The target is a BTB domain-containing protein from Cucujiformia, and the sequence used may be a single domain of it. Its site consists mainly of an N-terminal loop, an internal loop and neighbouring helical residues.

Target sequence: MSGCDFPSVVELNIGGVLYTTSLKTLTSHPDSQLHAIFTGREPITQDAKGRYFLDRDGVLFRYVLDFLRDGTVVLPECFRERERLRREAEKYLLPGLVEAISSESRSRGPGSITVGVKNQIKN

Starting 87-residue minibinder: SEEAEERGADGEFSEAYRKSNARVHDALMEKLIEILKNNPGASEKELRKLAAKEFRRYFRENPGVSKSIRAFHLRNIDIMLYHAAAQ

Modelled complex:
């Protein structure tokens, strides 16, 4: 296929943070908002340089791209923006990423520090 | 009036425009799927010609579709055929 409007290597401007990725990556999840955009179903604005612009948190978008590329996400040990990343995942219609964020939280241990102490003491 | 407002006062795409674009996209994808089904072995050039003919017919039958939506979809026949073939 030739002559399409979306190039195979796509330049993005997400809230001022610039990304370059493949069209294949952006359309990898058929029910996602990014698939809808980059197949033409949902319109998108271009910035003055012709980059595809989304008015979203660009710093957190790196984790969205990691998920699209790898099917999972690895968050830093002291990551403090899980709720904000979950919101981005919901906005992009990526329930797999929402689930991956929750699983990463569970694998780091429960948020209830007292569970272990109470369980060990009680009869 | 025949065209949906493309953008509202805030510069964002209007709901009417977004819904029109999505409806057109879905209808045109259905036509591309049928073209592929009915023309096994057709060349890329032949498929592009058939798709363009069907898109123009659709726009004649749906005169309320904005010029920008028409132009966008006619310009993107190749990528739309690619995605239809992946169905």
């Amino acid at each position: 296929m030739s002559g399409c409007d979306f190039p195979s290597v796509v330049e993005l401007n997400i809230g001022g943070v610039l990304y370059t990725t493949s069209l294949k990556t952006l359309t990898s999840h058929p029910d996602s908002q990014l698939h809808a955009i980059f197949t033409g179903r949902e319109p998108i604005t271009q910035d003055a340089k012709g980059r595809y612009f989304l008015d979203r948190d660009g710093v957190l978008f790196r984790y969205v791209l990691d998920f699209l590329r790898d099917g999972t996400v690895v968050l830093p040990e002291c990551f403090r923006e899980r709720e904000r990343l979950r919101r981005e995942a919901e906005k992009y219609l990526l329930p797999g990423l929402v689930e991956a964020i929750s699983s990463e939280s569970r694998s780091r241990g429960p948020g209830s520090i007292t569970v272990g102490v109470k369980n060990q003491i009680k009869n | 009036s025949e065209e949906a407002e493309e953008r509202g006062a805030d510069g964002e795409f209007s709901e009417a425009y977004r819904k029109s674009n999505a409806r057109v996209h879905d209808a045109l994808m259905e036509k591309l799927i049928e073209i592929l089904k009915n023309n096994p072995g057709a060349s890329e050039k032949e498929l592009r010609k058939l798709a363009a003919k069907e898109f123009r017919r659709y726009f004649r039958e749906n005169p309320g579709v904005s010029k920008s939506i028409r132009a966008f979809h006619l310009r993107n026949i190749d990528i739309m055929l690619y995605h239809a073939a992946a169905q």

Initially, binder helix 1 lies against target residues T39 to P43, while helix 3 reaches target D5, F6, L23 and T27. All structures and binding outcomes described here are computed, not measured. Each step mutates the parent sequence, the best design up to that point, and is compared with it.

## Step 1: H73->F

H73->F is predicted to weaken binding greatly. In helix 3, binder H73 only grazes target G40, yet the variant cannot be placed reliably on the target. So slight a contact does not explain the loss, and the mutation is dropped.

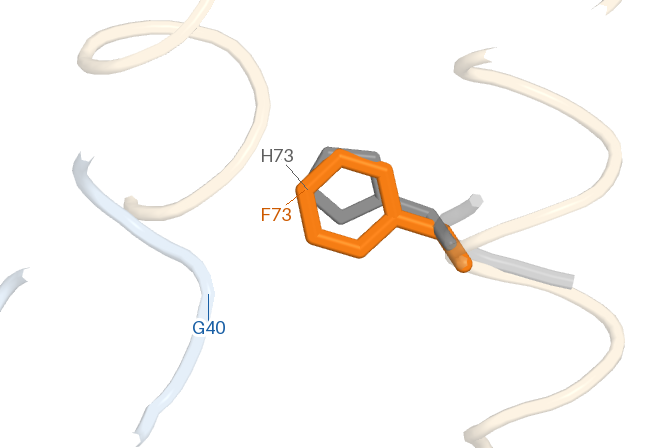
H73->F overlaid on the parent pose, with the old side chain in gray, the new in orange and target G40 in blue. Throughout, dashed lines are the polar contacts of just the one model drawn; some don't hold up in repeat predictions, and the text doesn't count them.

## Step 2: N21->Q

N21->Q is predicted to impair binding severely. From helix 1, binder N21 hydrogen-bonds to the backbone of target G40 and R41, whereas glutamine yields no dependable pose. Its extra methylene may push the amide out of register with that backbone. N21 stays.

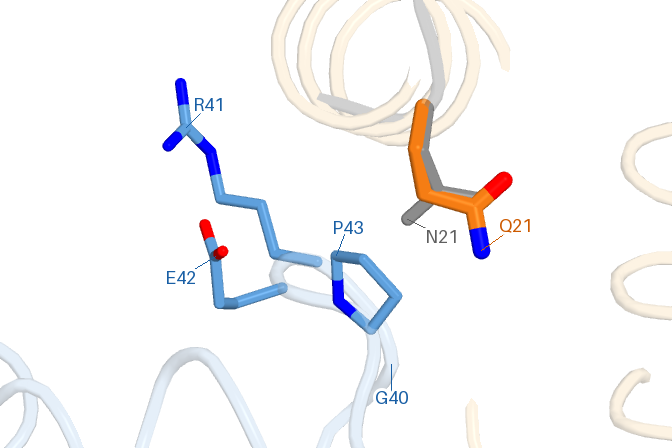
N21->Q overlaid on the parent pose, beside target G40 to P43.

## Step 3: F13->Y

With F13->Y, binding is predicted to weaken sharply. Binder loop residue F13 rests against target P43 and I44, and the variant's placement is uncertain. An added hydroxyl may be costly against these nonpolar side chains. The parent sequence stands.

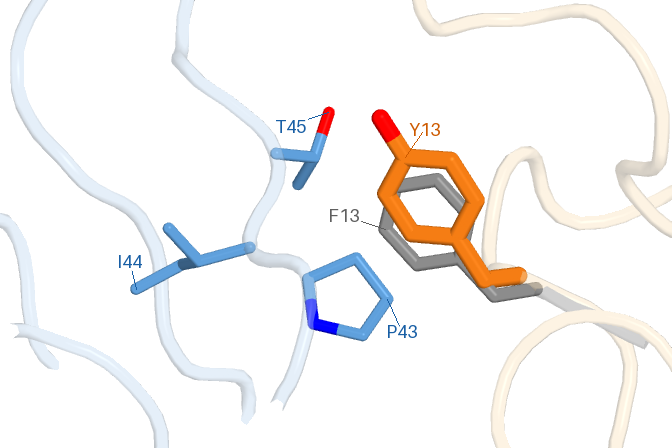
F13->Y with target P43, I44 and T45.

## Step 4: E44->R

E44->R is predicted to strengthen binding greatly and is carried forward. In helix 2, binder E44 has no stable target contact, but arginine hydrogen-bonds to the backbone of target D5 and lies against F6 and P7. Its length and hydrogen-bond donors plausibly anchor this loop. The pose shifts: binder L47 meets target F6, binder N21 and F72 gain target P43, and binder H25 and F72 lose target T39 and F6, respectively.

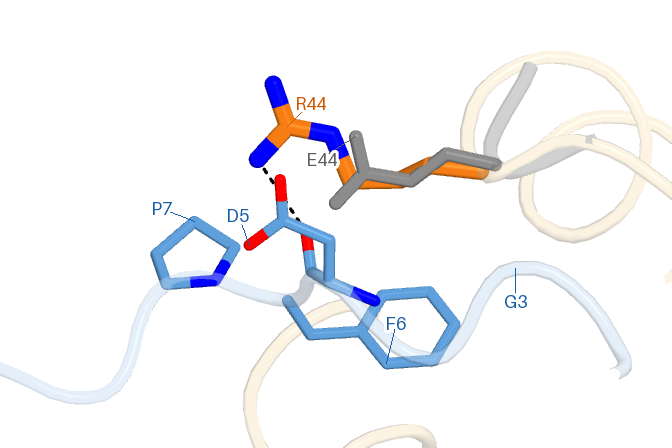
E44->R with target G3, D5, F6 and P7, the old binder overlaid on the new pose.

## Step 5: N21->H

N21->H is predicted to leave binding essentially unchanged and is not adopted. Histidine keeps the hydrogen bond to the target G40 backbone, loses that to R41, and packs along R41 to P43. Binder H25 also gains a bond to the target G40 backbone, so gains and losses may cancel.

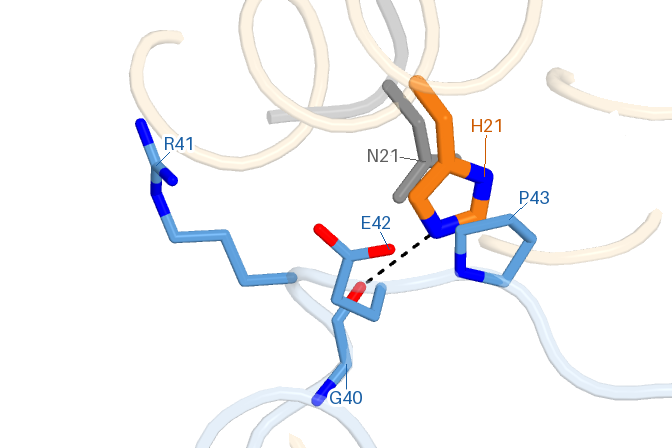
N21->H with target G40 to P43.

## Step 6: N21->H and P40->Y

Together, N21->H and P40->Y are predicted to improve binding, and both enter the parent sequence. Binder H21 and H25 behave as in step 5, while binder N76 gains target Y52 and binder F72 leaves target P43. Since N21->H alone is neutral, P40->Y appears to contribute, at least alongside histidine. Any effect is probably indirect, as neither residue at this binder loop position steadily touches the target.

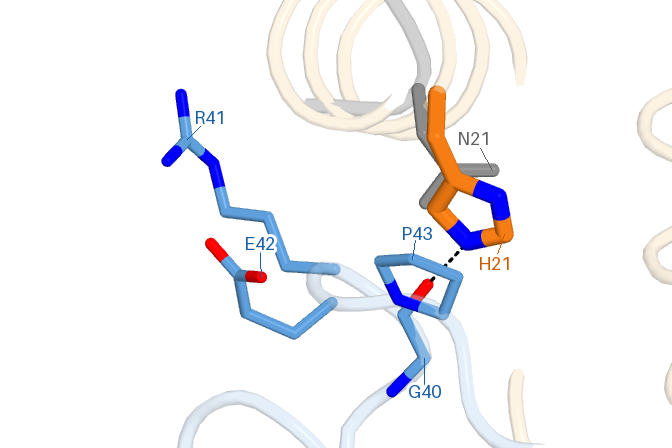
The N21->H mutation of this pair, beside target G40 to P43.

## Step 7: H21->F

H21->F is predicted to impair binding markedly and is rejected. Phenylalanine still covers target G40 to P43 but cannot hydrogen-bond to the G40 backbone. Binder H25 and R44 also lose their bonds to the target backbone, and binder L47 loses target C4. Packing alone seems insufficient at position 21.

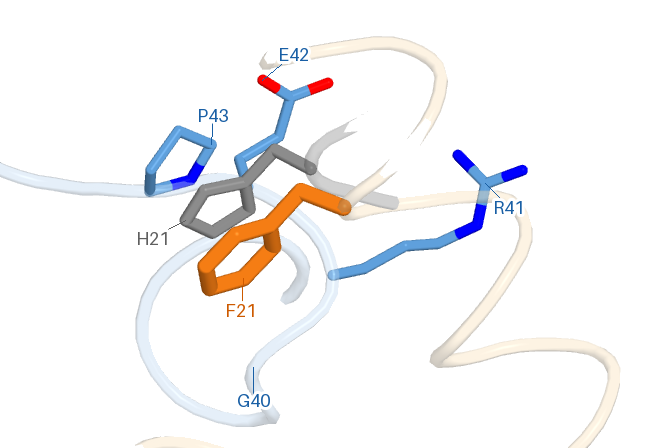
H21->F with target G40 to P43.

## Step 8: S20->A

Predicted binding is about the same after S20->A, and S20 is retained. Neither side chain at this helix 1 position makes a lasting target contact, which may explain the tolerance. A new contact between binder I79 and target T39 brings no evident benefit.

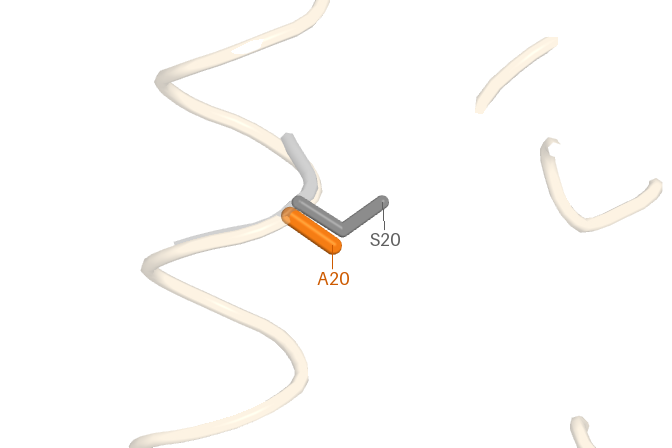
S20->A, with no target residue near enough to draw.

## Step 9: A22->Q and R75->D

Combining A22->Q with R75->D is predicted to weaken binding substantially. In the parent sequence, binder A22 touches target R41, and binder R75 packs against and hydrogen-bonds to target Q46. The variant has no reliable pose. Glutamine might crowd helix 1, or aspartate might fall short of target Q46, but the effects cannot be separated. Neither is kept.

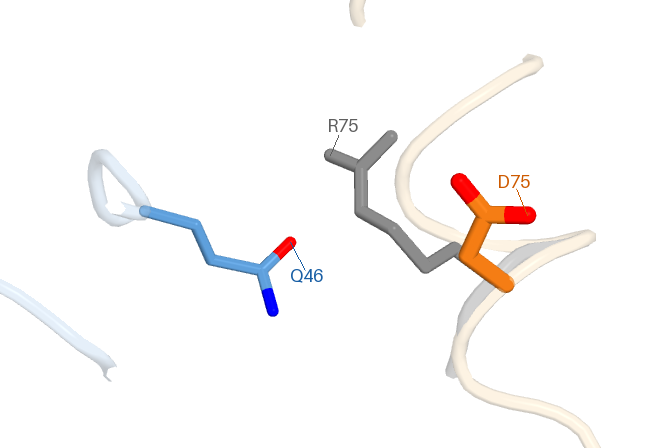
R75->D overlaid on the parent pose, near target Q46.

## Step 10: R7->L and Y82->F

The pair R7->L and Y82->F is predicted to impair binding heavily and is discarded. Leucine forfeits the hydrogen bond from binder loop residue R7 to target T45. In helix 3, residue 82 keeps target L23 but trades S8 for F6. Nearby contacts rearrange, and binder R75 loses its bond to target Q46. Either mutation could be responsible.

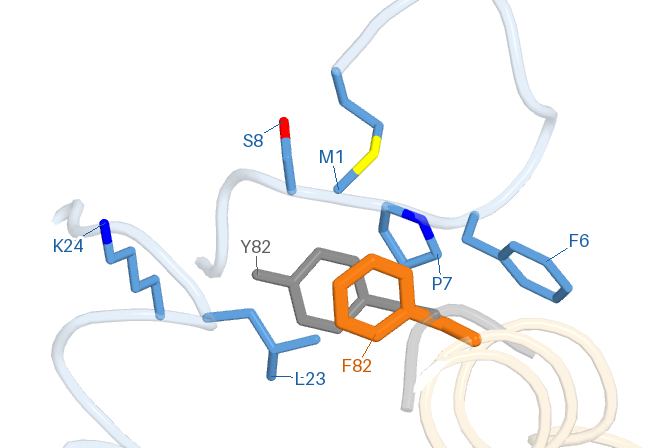
Y82->F with target residues including F6, S8 and L23.

## Step 11: H21->N and R75->T

Binding is predicted to weaken greatly with H21->N and R75->T, so the parent sequence stands. Its H21 and R75 hydrogen-bond to target G40 and Q46, respectively, while the variant lacks a trustworthy pose. Because asparagine and histidine are comparable in step 5, the shortened residue 75 is the likelier cause, though it is not tested alone.

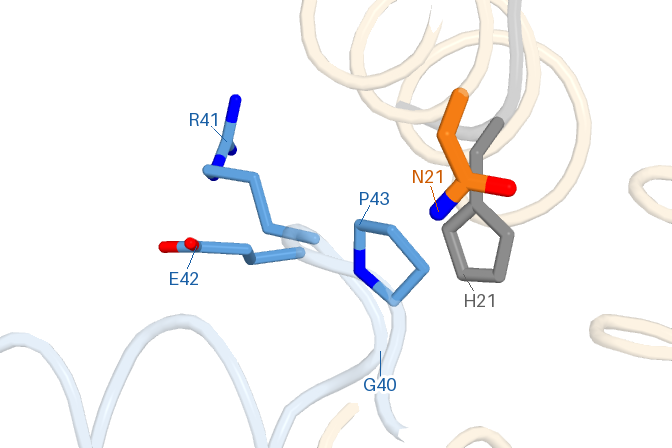
H21->N with target G40 to P43.

## Step 12: R18->A and L36->V

R18->A with L36->V is predicted to impair binding severely. In helix 1, binder R18 forms a salt bridge with target E42 and touches P43, while binder L36 meets target F6. Shortening both may remove charge pairing and nonpolar packing together, but no secure pose is available to confirm this. Both mutations are dropped.

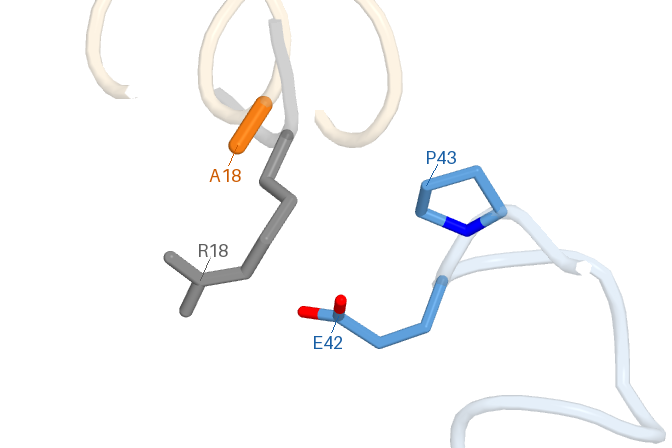
R18->A overlaid on the parent pose, with target E42 and P43.

## Step 13: H73->F

On the current parent sequence, H73->F is predicted to strengthen binding and is kept. Both side chains only brush target G40. Binder H25 moves its backbone hydrogen bond from target G40 to T39, and binder F72 loses target I44. These changes do not clearly explain the gain, but the contrast with step 1 suggests dependence on the intervening mutations.

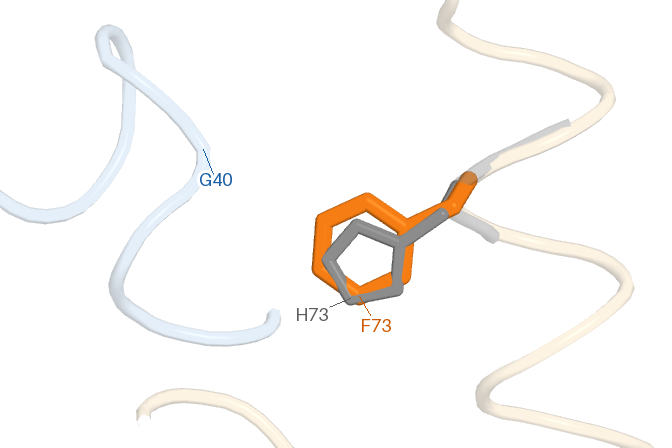
H73->F beside target G40.

## Step 14: F72->M

F72->M is predicted to weaken binding sharply and is rejected. This helix 3 residue moves from target G40 to P43 and I44. Binder H21 switches its backbone bond from target G40 to R41, and binder N76 loses packing against target Y52. The rigid ring may hold this region in register better than flexible methionine.

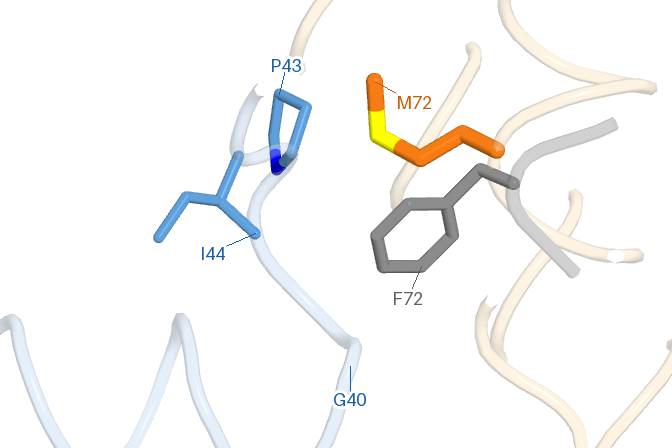
F72->M with target G40, P43 and I44.

## Step 15: N76->V

N76->V is predicted to impair binding greatly, and N76 stays. In helix 3, valine still touches target Y52 but loses asparagine's hydrogen bond to it, suggesting that the tyrosine favors a polar partner. Binder F72 also slips from target G40 to I44, and binder D78 loses target P7.

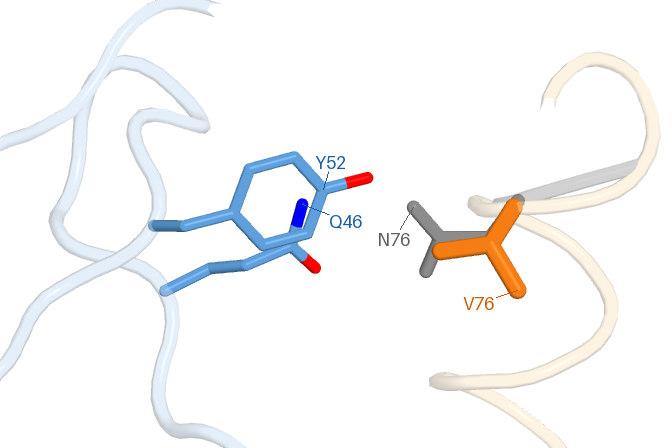
N76->V with target Q46 and Y52.

## Step 16: R18->E

The charge reversal R18->E is predicted to weaken binding drastically and is discarded. No convincing pose emerges. Glutamate cannot reproduce binder R18's salt bridge with target E42 and would probably repel that residue.

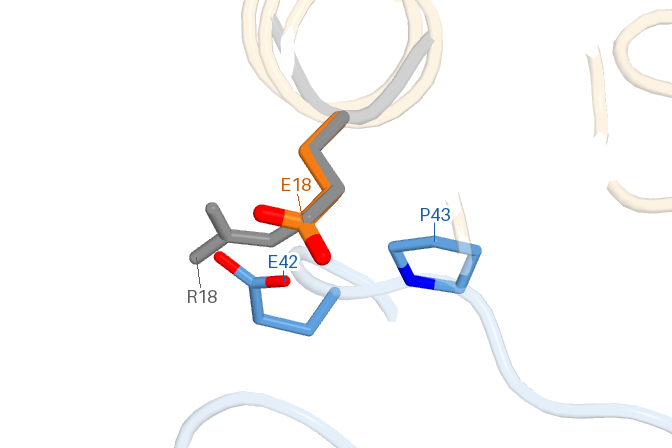
R18->E overlaid on the parent pose, with target E42 and P43.

## Step 17: R44->E and F73->H

The reversions R44->E and F73->H are predicted to impair binding markedly, and neither is adopted. Binder residue 44 loses target D5, F6 and P7, while residue 73 still only skims target G40. The pose shifts, placing binder E12 near the like-charged target D55 and breaking hydrogen bonds from binder H25 and R75. Steps 4 and 13 suggest that both reversions could contribute.

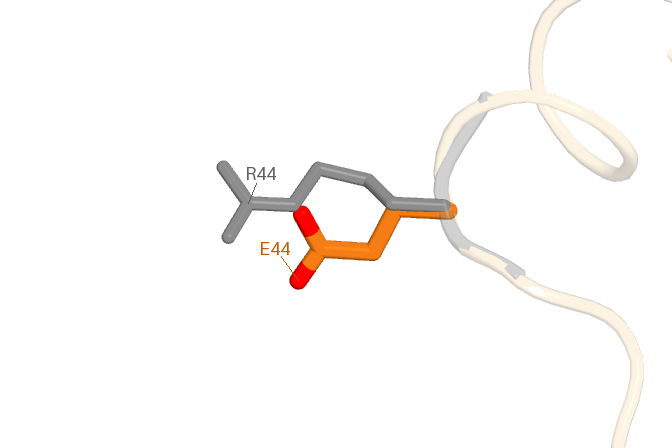
R44->E, with the old binder overlaid on the new pose and no target residue near enough to draw.

## Final design and target preferences

The best design comes from step 13 and carries N21->H, P40->Y, E44->R and H73->F. It is predicted to bind far more strongly than the starting design, with a confidently modelled interface.

Final sequence: SEEAEERGADGEFSEAYRKSHARVHDALMEKLIEILKNNYGASRKELRKLAAKEFRRYFRENPGVSKSIRAFFLRNIDIMLYHAAAQ

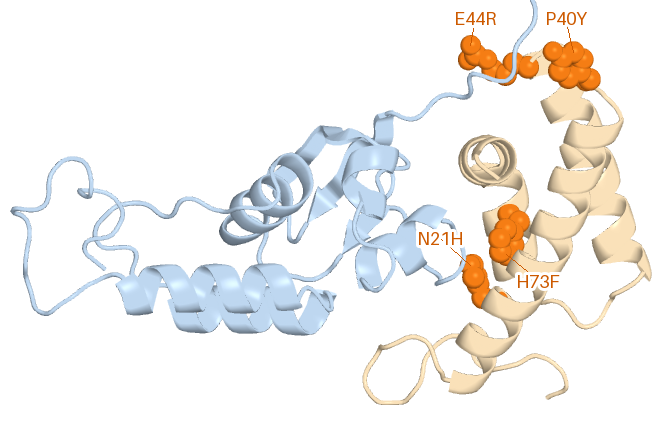
The final complex, with the target pale blue, the binder pale orange and side chains that differ from the start as orange spheres.

The predictions favor a binder that holds both target loops. At the N-terminal loop, they favor arginine at binder position 44, reaching the target D5 backbone, with binder L36, L47 and L81 around target F6. At the internal loop, they favor a positive residue 18 opposite target E42, histidine or asparagine at 21 for the target G40 backbone, and phenylalanines at 13 and 72. Binder N76 supplies a polar partner for target Y52. Binder R7 and R75 hydrogen-bond to target T45 and Q46, although their importance rests only on paired mutations.

The predictions disfavor an acid at binder position 18 or 44, glutamine or phenylalanine at 21, tyrosine at 13, methionine at 72 and valine at 76. Binder Y40 and F73 appear useful despite little target contact, but F73 is favored only in the later sequence context.